A nanobody against the bL12 C-terminal domain, one variant at a time

Q: What chemical problem does this site pose?
A: The target is a large ribosomal subunit protein bL12 C-terminal domain-containing protein from Amniota. Its site mixes characters: greasy Val54, Ile57, Val60, Leu65 and Ile73 lie near polar Thr32, Ser68 and Gln71, acidic Glu72 and Glu99, and basic Lys64. A binder must bury the greasy part without stranding charges or polar groups. The binder here is a nanobody, which reaches the target through its loops CDR1, CDR2 and CDR3. Residues are numbered sequentially along each chain. Structures and binding effects alike are a prediction model's presumably reasonable guesses, not measurements.

Target sequence: MGGMVPGAVPAATAPEAAEEDIPKQKERTHFTVCLTEAKPVDKVKLIKEIKNFVQGINLVQAKKLVESLPQEIKANVAKAEAEKIKQALEAVGGTAVLE
Starting nanobody, the first parent: QVQLQESGGGLVAAGGSLRLSCAASGNISSFARMGWYRQAPGKERELVASISRSGYPYYADSVKGRFTISRDNAKNTVYLAMASLKPEDTAVYYCAASLNPYGLLGGGYDDDDIYWGQGTQVTVSS

The predicted pose of the binder on its target:
Amino acid sequence: MGGMVPGAVPAATAPEAAEEDIPKQKERTHFTVCLTEAKPVDKVKLIKEIKNFVQGINLVQAKKLVESLPQEIKANVAKAEAEKIKQALEAVGGTAVLE
Amino acid sequence: QVQLQESGGGLVAAGGSLRLSCAASGNISSFARMGWYRQAPGKERELVASISRSGYPYYADSVKGRFTISRDNAKNTVYLAMASLKPEDTAVYYCAASLNPYGLLGGGYDDDDIYWGQGTQVTVSS
């Protein structure tokens, strides 16, 4: 009965990089930015800010979007950009989530 | 090529219910919003309800509390459950889909970014 190394060796041969790569490869790379709430006092600022992020939207469309919350603002956005949009909406009084 | 096909229209007595379905062929999961417009004889086409891919609905004031929109992304299908129907709800109902999150929330209905179905007749008799 020559048990060599029941638990001492396996830890030394498992590269931490392989596990780290797997979690990073499973992380979401693209997000949908959703605006869920806005106080009435903040709606004009939000309307103007949304026009900065959503290409092609006009003032009437942005107003309708803000007046029908919760709604999607922009889909398939890289993480860094999604966080910038979220922060910009929050700075003018919106409540935003990344989905 | 995206195609939208409505079903579920028909004749129903006032106070009754209908459920419309719209199946999209092609890449429907890319649509930011899907929904329903209607057009009564002699009237302009008007937005009835729409829903985002994440499930955020919009309803015209005239149908709030009576109509429910839902979406099955796996089946590429949007549904409109219509209850407490009135003769004023008589119209051709058109499925619509937009790639833009601001589509189907009001504004222009002749936007180049809106895909349209062929329409299904709903008739509510008094």

1. Q: How does the parent respond to R33Y in CDR1 together with P101Y in CDR3?
A: This variant is predicted to be harmful, so the parent stays. In the parent, the binder's Arg33 hydrogen-bonds to the target's Gln71, and Pro101 rests against Glu72 and Ile73. The model settles on no reliable placement for either tyrosine. Perhaps Tyr101, much larger than proline, is hard to fit, but the pair cannot be separated.

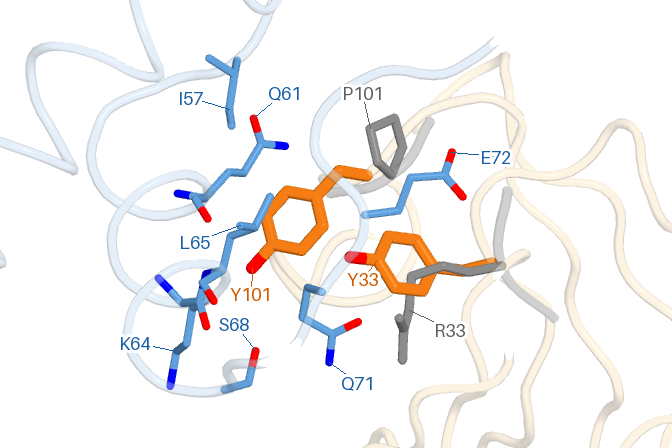
R33Y and P101Y laid onto the parent's pose near target Gln71, Glu72 and Leu65, with old side chains gray, new ones orange and target residues blue. Throughout, dashed lines are the polar contacts of just the one model drawn; the text follows the consensus of the predictions, so the two can differ.

2. Q: What do the neighboring CDR2 replacements R53S and S54R do?
A: The variant is expected to be a stronger binder and becomes the parent. Arg53 had a salt bridge with the target's Glu72; Ser53 has no lasting contact. Position 54, which had only grazed the target, now does more: Arg54 hydrogen-bonds to Thr32, packs against Thr32 and Glu72, and forms a salt bridge with Glu99. The positive charge has in effect moved one position along, and it probably suits this acidic patch.

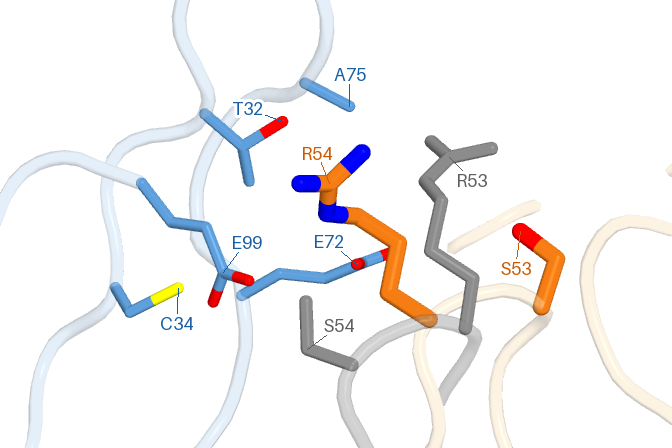
R53S and S54R beside target Thr32, Glu72 and Glu99.

3. Q: What follows from R33K in CDR1 and L105V in CDR3?
A: The variant is predicted to bind much more weakly, and the parent is kept. Arg33 hydrogen-bonds to Gln71 and Leu105 packs on the target's Leu65; neither new side chain gets a dependable position. Valine is smaller than leucine and may cover Leu65 less well, though R33K could equally be to blame.

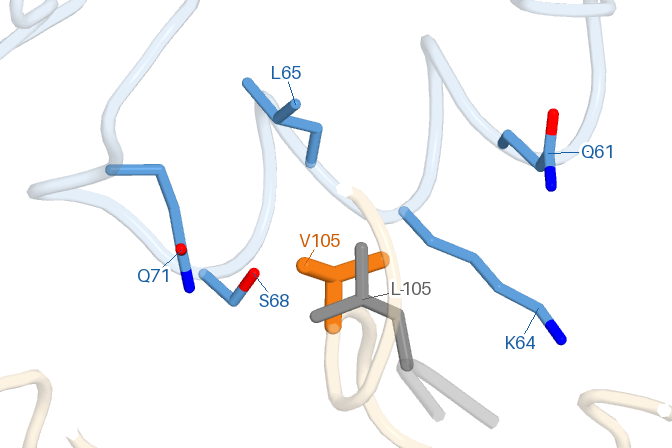
L105V near target Gln61, Lys64 and Leu65.

4. Q: How does CDR2 take S52F and P57S?
A: The modelled interaction gets much weaker, so the parent is unchanged. Ser52 makes only slight contact with Glu72, while the backbone of Pro57 hydrogen-bonds to Gln71. Where the replacements would sit is unclear in the model. Bulky, greasy Phe52 may be a poor neighbor for charged Glu72, but P57S changes too.

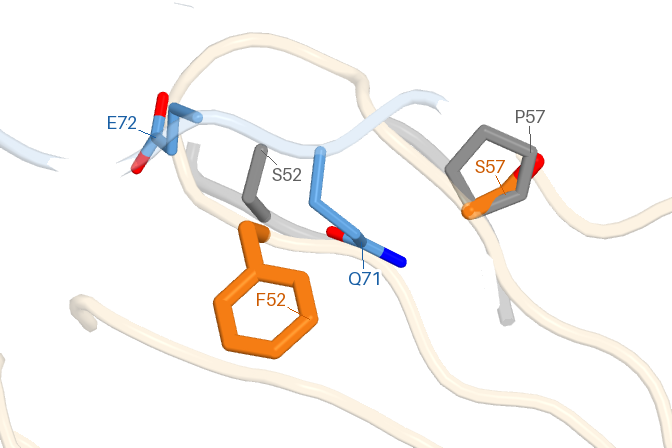
S52F and P57S laid onto the parent's pose near target Gln71 and Glu72.

5. Q: What is the effect of S52H and Y56R, both in CDR2?
A: This variant is expected to be a far weaker binder; the parent stands. Tyr56 lies against the target's Cys34, Pro70, Gln71 and Glu72, whereas Ser52 touches Glu72 only lightly. The model gives no trustworthy view of His52 or Arg56. Losing the aromatic ring at 56 is a plausible cause, not an isolated one.

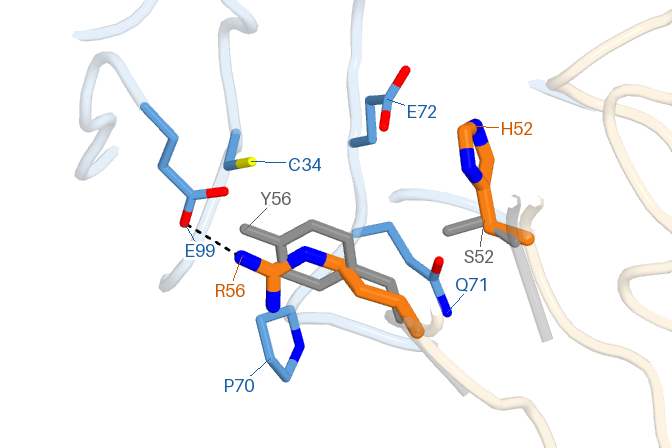
S52H and Y56R near target Cys34, Pro70, Glu72 and Glu99.

6. Q: What happens with the adjacent CDR3 replacements L105V and G106E?
A: Together they are predicted to be very harmful, and the parent remains. Leu105 packs on Leu65, and Gly106 just brushes Lys64. On paper, Glu106 might pair with that lysine, but the model shows no dependable contact for it. The smaller valine may again cover less of Leu65; the two effects cannot be told apart.

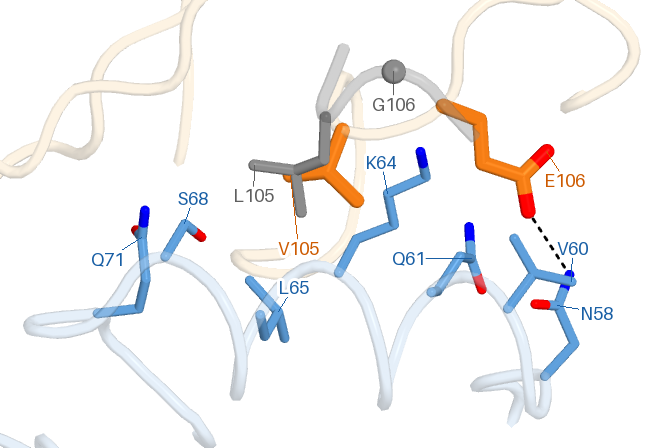
L105V and G106E near target Val60, Lys64 and Leu65.

7. Q: How does the parent fare with Y56Q and Y58T in CDR2?
A: The variant is predicted to bind much more weakly and is dropped. Tyr56 covers Cys34, Pro70, Gln71 and Glu72, and Tyr58 sits against Ser68. Both replacements lack an aromatic ring, which probably costs contact area, but their own positions are uncertain in the model.

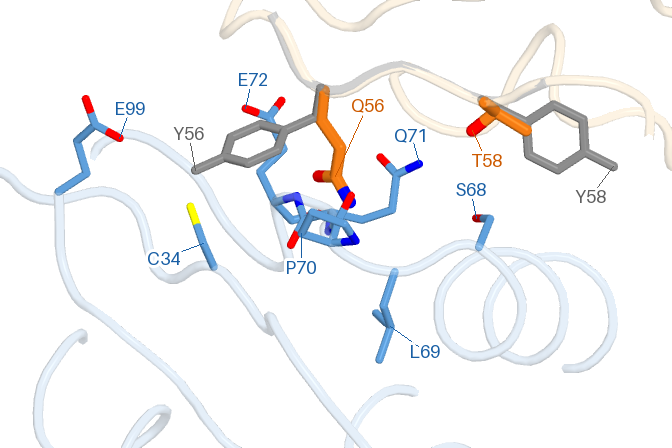
Y56Q and Y58T laid onto the parent's pose near target Cys34, Ser68, Pro70 and Gln71.

8. Q: What do Y102R and D110E do in CDR3?
A: The modelled interaction becomes far weaker, so the parent holds its place. Tyr102 packs on the target's Val54, Ile57 and Leu65, and its side chain hydrogen-bonds to the backbone of Ile73. Asp110 hardly meets Gln61, and D110E keeps its charge. Arginine's charge is probably unwelcome among those greasy residues, although neither replacement is placed with confidence.

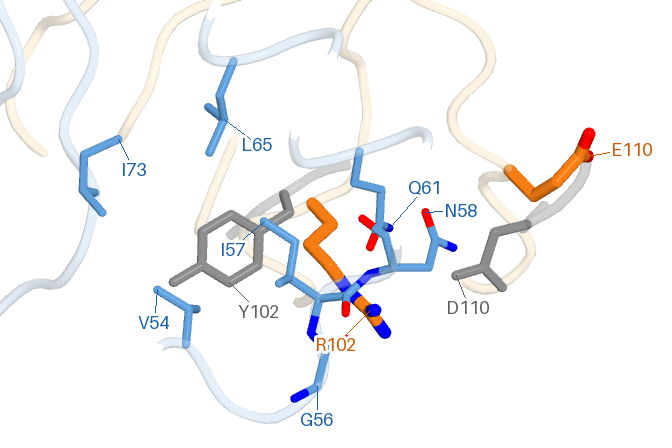
Y102R and D110E laid onto the parent's pose near target Val54, Ile57, Leu65 and Ile73.

9. Q: What comes of P57K and Y58R, side by side in CDR2?
A: The variant is expected to be a weaker binder, and the parent is retained. Pro57 offers its backbone hydrogen bond to Gln71, and Tyr58 packs on Ser68. Both target residues are neutral, so two added positive charges may find no partner there. The model leaves their actual contacts unresolved.

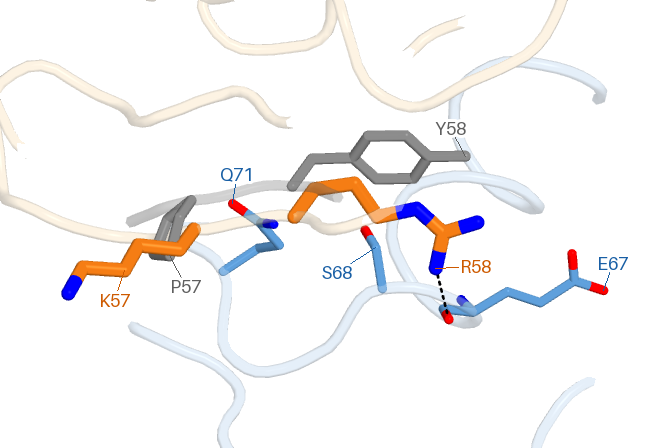
P57K and Y58R near target Glu67, Ser68 and Gln71.

10. Q: How do Y56H and Y58W, again in CDR2, change matters?
A: They are predicted to be very harmful as a pair, leaving the parent in place. Tyr56 gives up its broad contact with Cys34, Pro70, Gln71 and Glu72, and Tyr58 its contact with Ser68, for side chains the model cannot place firmly. Both newcomers are aromatic, so a ring alone does not seem to be enough; histidine's smaller size may matter.

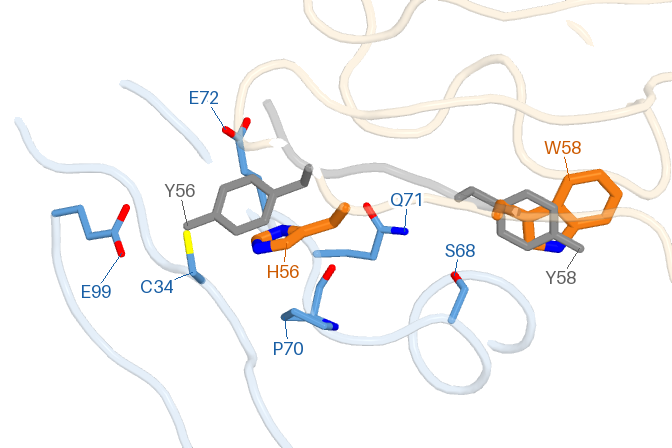
Y56H and Y58W near target Cys34, Ser68, Pro70 and Gln71.

11. Q: What is predicted for Y56V in CDR2 with G107Q in CDR3?
A: A much weaker binder, so the parent carries on. Tyr56 has the same four target neighbors as before, and Gly107 only skims Val60 and Lys64. Valine is greasy but small and has no hydroxyl, so it probably cannot replace tyrosine's reach. The model is unsure of both new side chains, and G107Q may contribute.

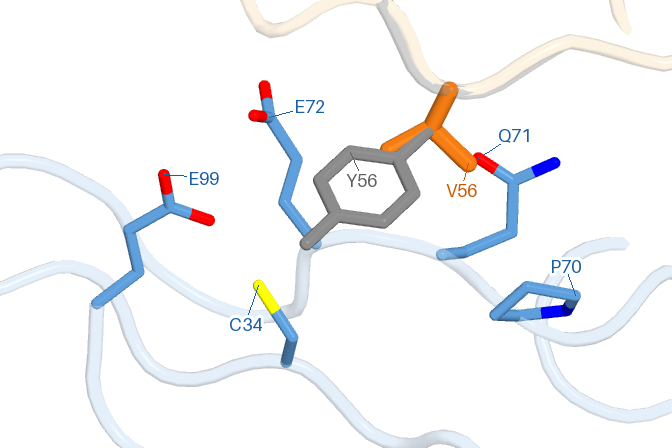
Y56V laid onto the parent's pose near target Cys34, Pro70, Gln71 and Glu72.

12. Q: And P57T with Y58V, both in CDR2?
A: This variant is predicted to bind more tightly and becomes the new parent. Thr57 keeps the backbone hydrogen bond to Gln71 that Pro57 made. Val58 touches Ser68 and Gln71 only faintly, less than Tyr58 did with Ser68. The listed contacts therefore do not explain the gain.

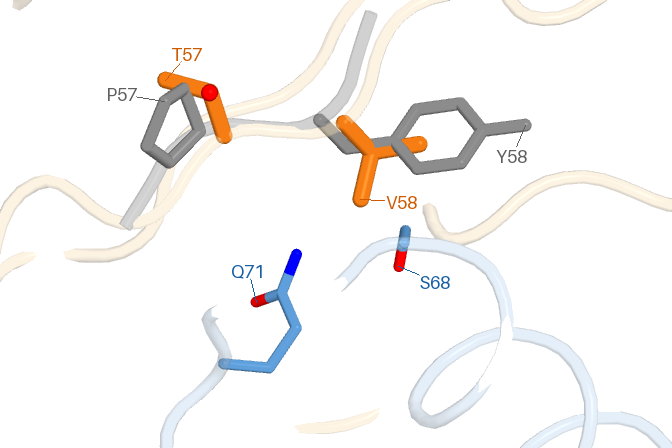
P57T and Y58V near target Ser68 and Gln71.

13. Q: What do R54Q in CDR2 and L105V in CDR3 do to this parent?
A: The modelled interaction gets weaker, and the parent stays. Arg54 had a hydrogen bond and packing with Thr32 and a salt bridge with Glu72. Gln54 instead packs on Glu72 and bonds to it through its backbone. Val105 still meets Gln61 and Lys64 but loses Leu65. Arg33 regains a bond to Gln71, which evidently does not compensate. Loss of the positive charge is a likely factor, with L105V a possible second.

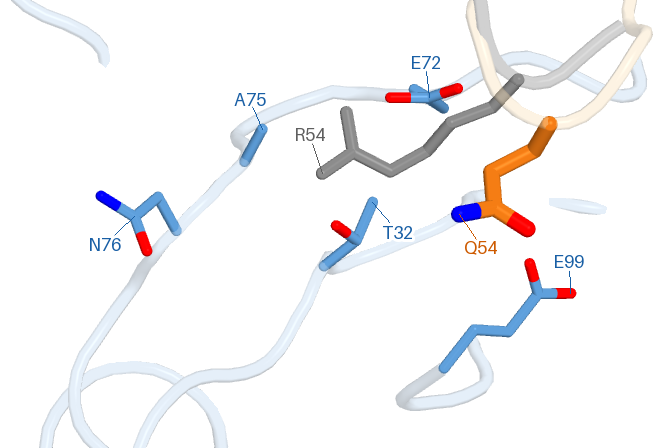
R54Q near target Thr32, Glu72 and Glu99.

14. Q: How does the parent take Y56R in CDR2 with Y102H in CDR3?
A: The pair is predicted to be harmful, so nothing is carried forward. Arg56 keeps contact with Cys34, Pro70 and Gln71 and gains salt bridges with Glu72 and Glu99. However, Arg54 loses its own salt bridge with Glu72 and its packing on Thr32, and now lies near the target's like-charged Arg28. His102 keeps Val54 and Ile57 but loses Leu65, Ile73 and its hydrogen bonds. Crowding two arginines around the same acids may undo the benefit of the added charge.

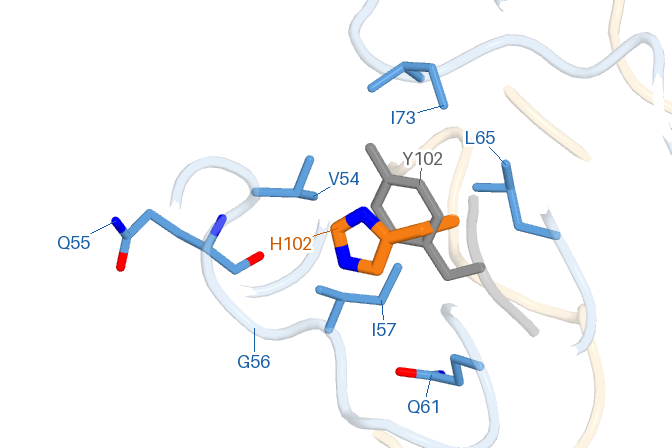
Y102H near target Val54, Ile57, Leu65 and Ile73.

15. Q: What is the result of Y59D in CDR2 and G106T in CDR3?
A: The variant is expected to be a stronger binder and becomes the parent. Position 59 has no lasting target contact before or after. Gly106 barely met Lys64, while Thr106 packs on Val60, and Val58 now packs on Lys64. Threonine supplies a side chain where glycine has none, which may help, but Y59D is not ruled out as a contributor.

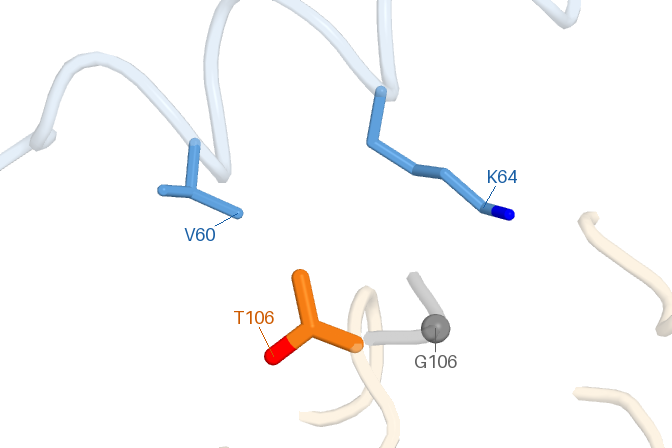
G106T near target Val60 and Lys64.

16. Q: What do T57Y in CDR2 and Y109L in CDR3 bring?
A: They are predicted to be helpful together, and the variant replaces its parent. Tyr57 keeps the backbone hydrogen bond to Gln71, and position 109 has no steady target contact with either residue. Nothing in these contacts accounts for the improvement.

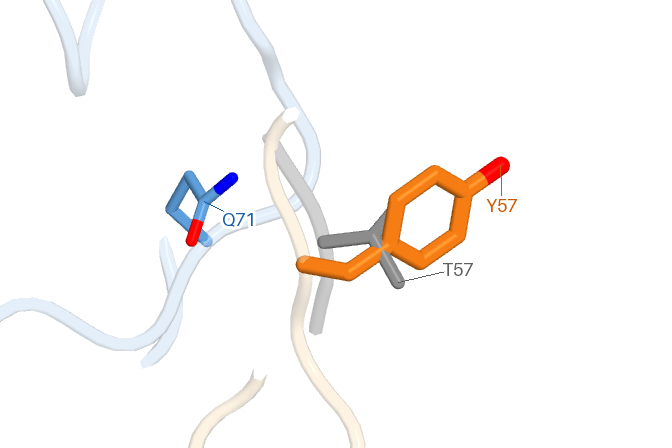
T57Y near target Gln71.

Q: Which design is best overall?
A: The last variant, carrying R53S, S54R, P57Y, Y58V, Y59D, G106T and Y109L relative to the start, is predicted to bind far more tightly than the starting nanobody.
Final sequence: QVQLQESGGGLVAAGGSLRLSCAASGNISSFARMGWYRQAPGKERELVASISSRGYYVDADSVKGRFTISRDNAKNTVYLAMASLKPEDTAVYYCAASLNPYGLLTGGLDDDDIYWGQGTQVTVSS

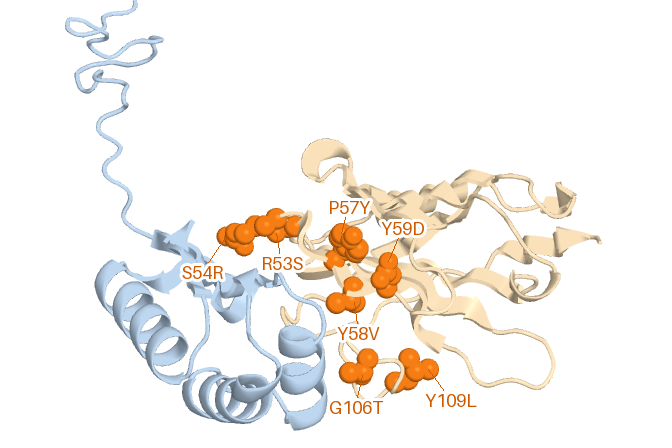
The whole final complex, with the target pale blue, the binder pale orange and the side chains that differ from the start shown as orange spheres.

Q: What does this target want from a binder?
A: The predictions favor a large aromatic at 56: Tyr56 covers Cys34, Pro70, Gln71 and Glu72 and bonds to Glu99, and every variant replacing it with Arg, Gln, His or Val is weaker, though always alongside a second change. They also favor Tyr102, which fills the greasy pocket of Val54, Ile57, Leu65 and Ile73; Arg and His there both appear in weaker variants. Leucine at 105 looks preferable to valine, which features in three weaker pairs. Arginine at 54 suits the area around Thr32 and the nearby acids, although it arrived together with R53S. Position 57 mainly offers its backbone to Gln71, and Thr and Tyr both keep that bond, while Ser and Lys came in weaker pairs. At 58 a small greasy valine is favored over Thr, Arg or Trp, and at 106 a modest threonine over glutamate, again with partners involved. Best avoided are charge in the greasy pocket, trimmed side chains at 56 and 105, and, more tentatively, changes at Arg33, Ser52 and Pro101, since none of those tried appears in a stronger variant.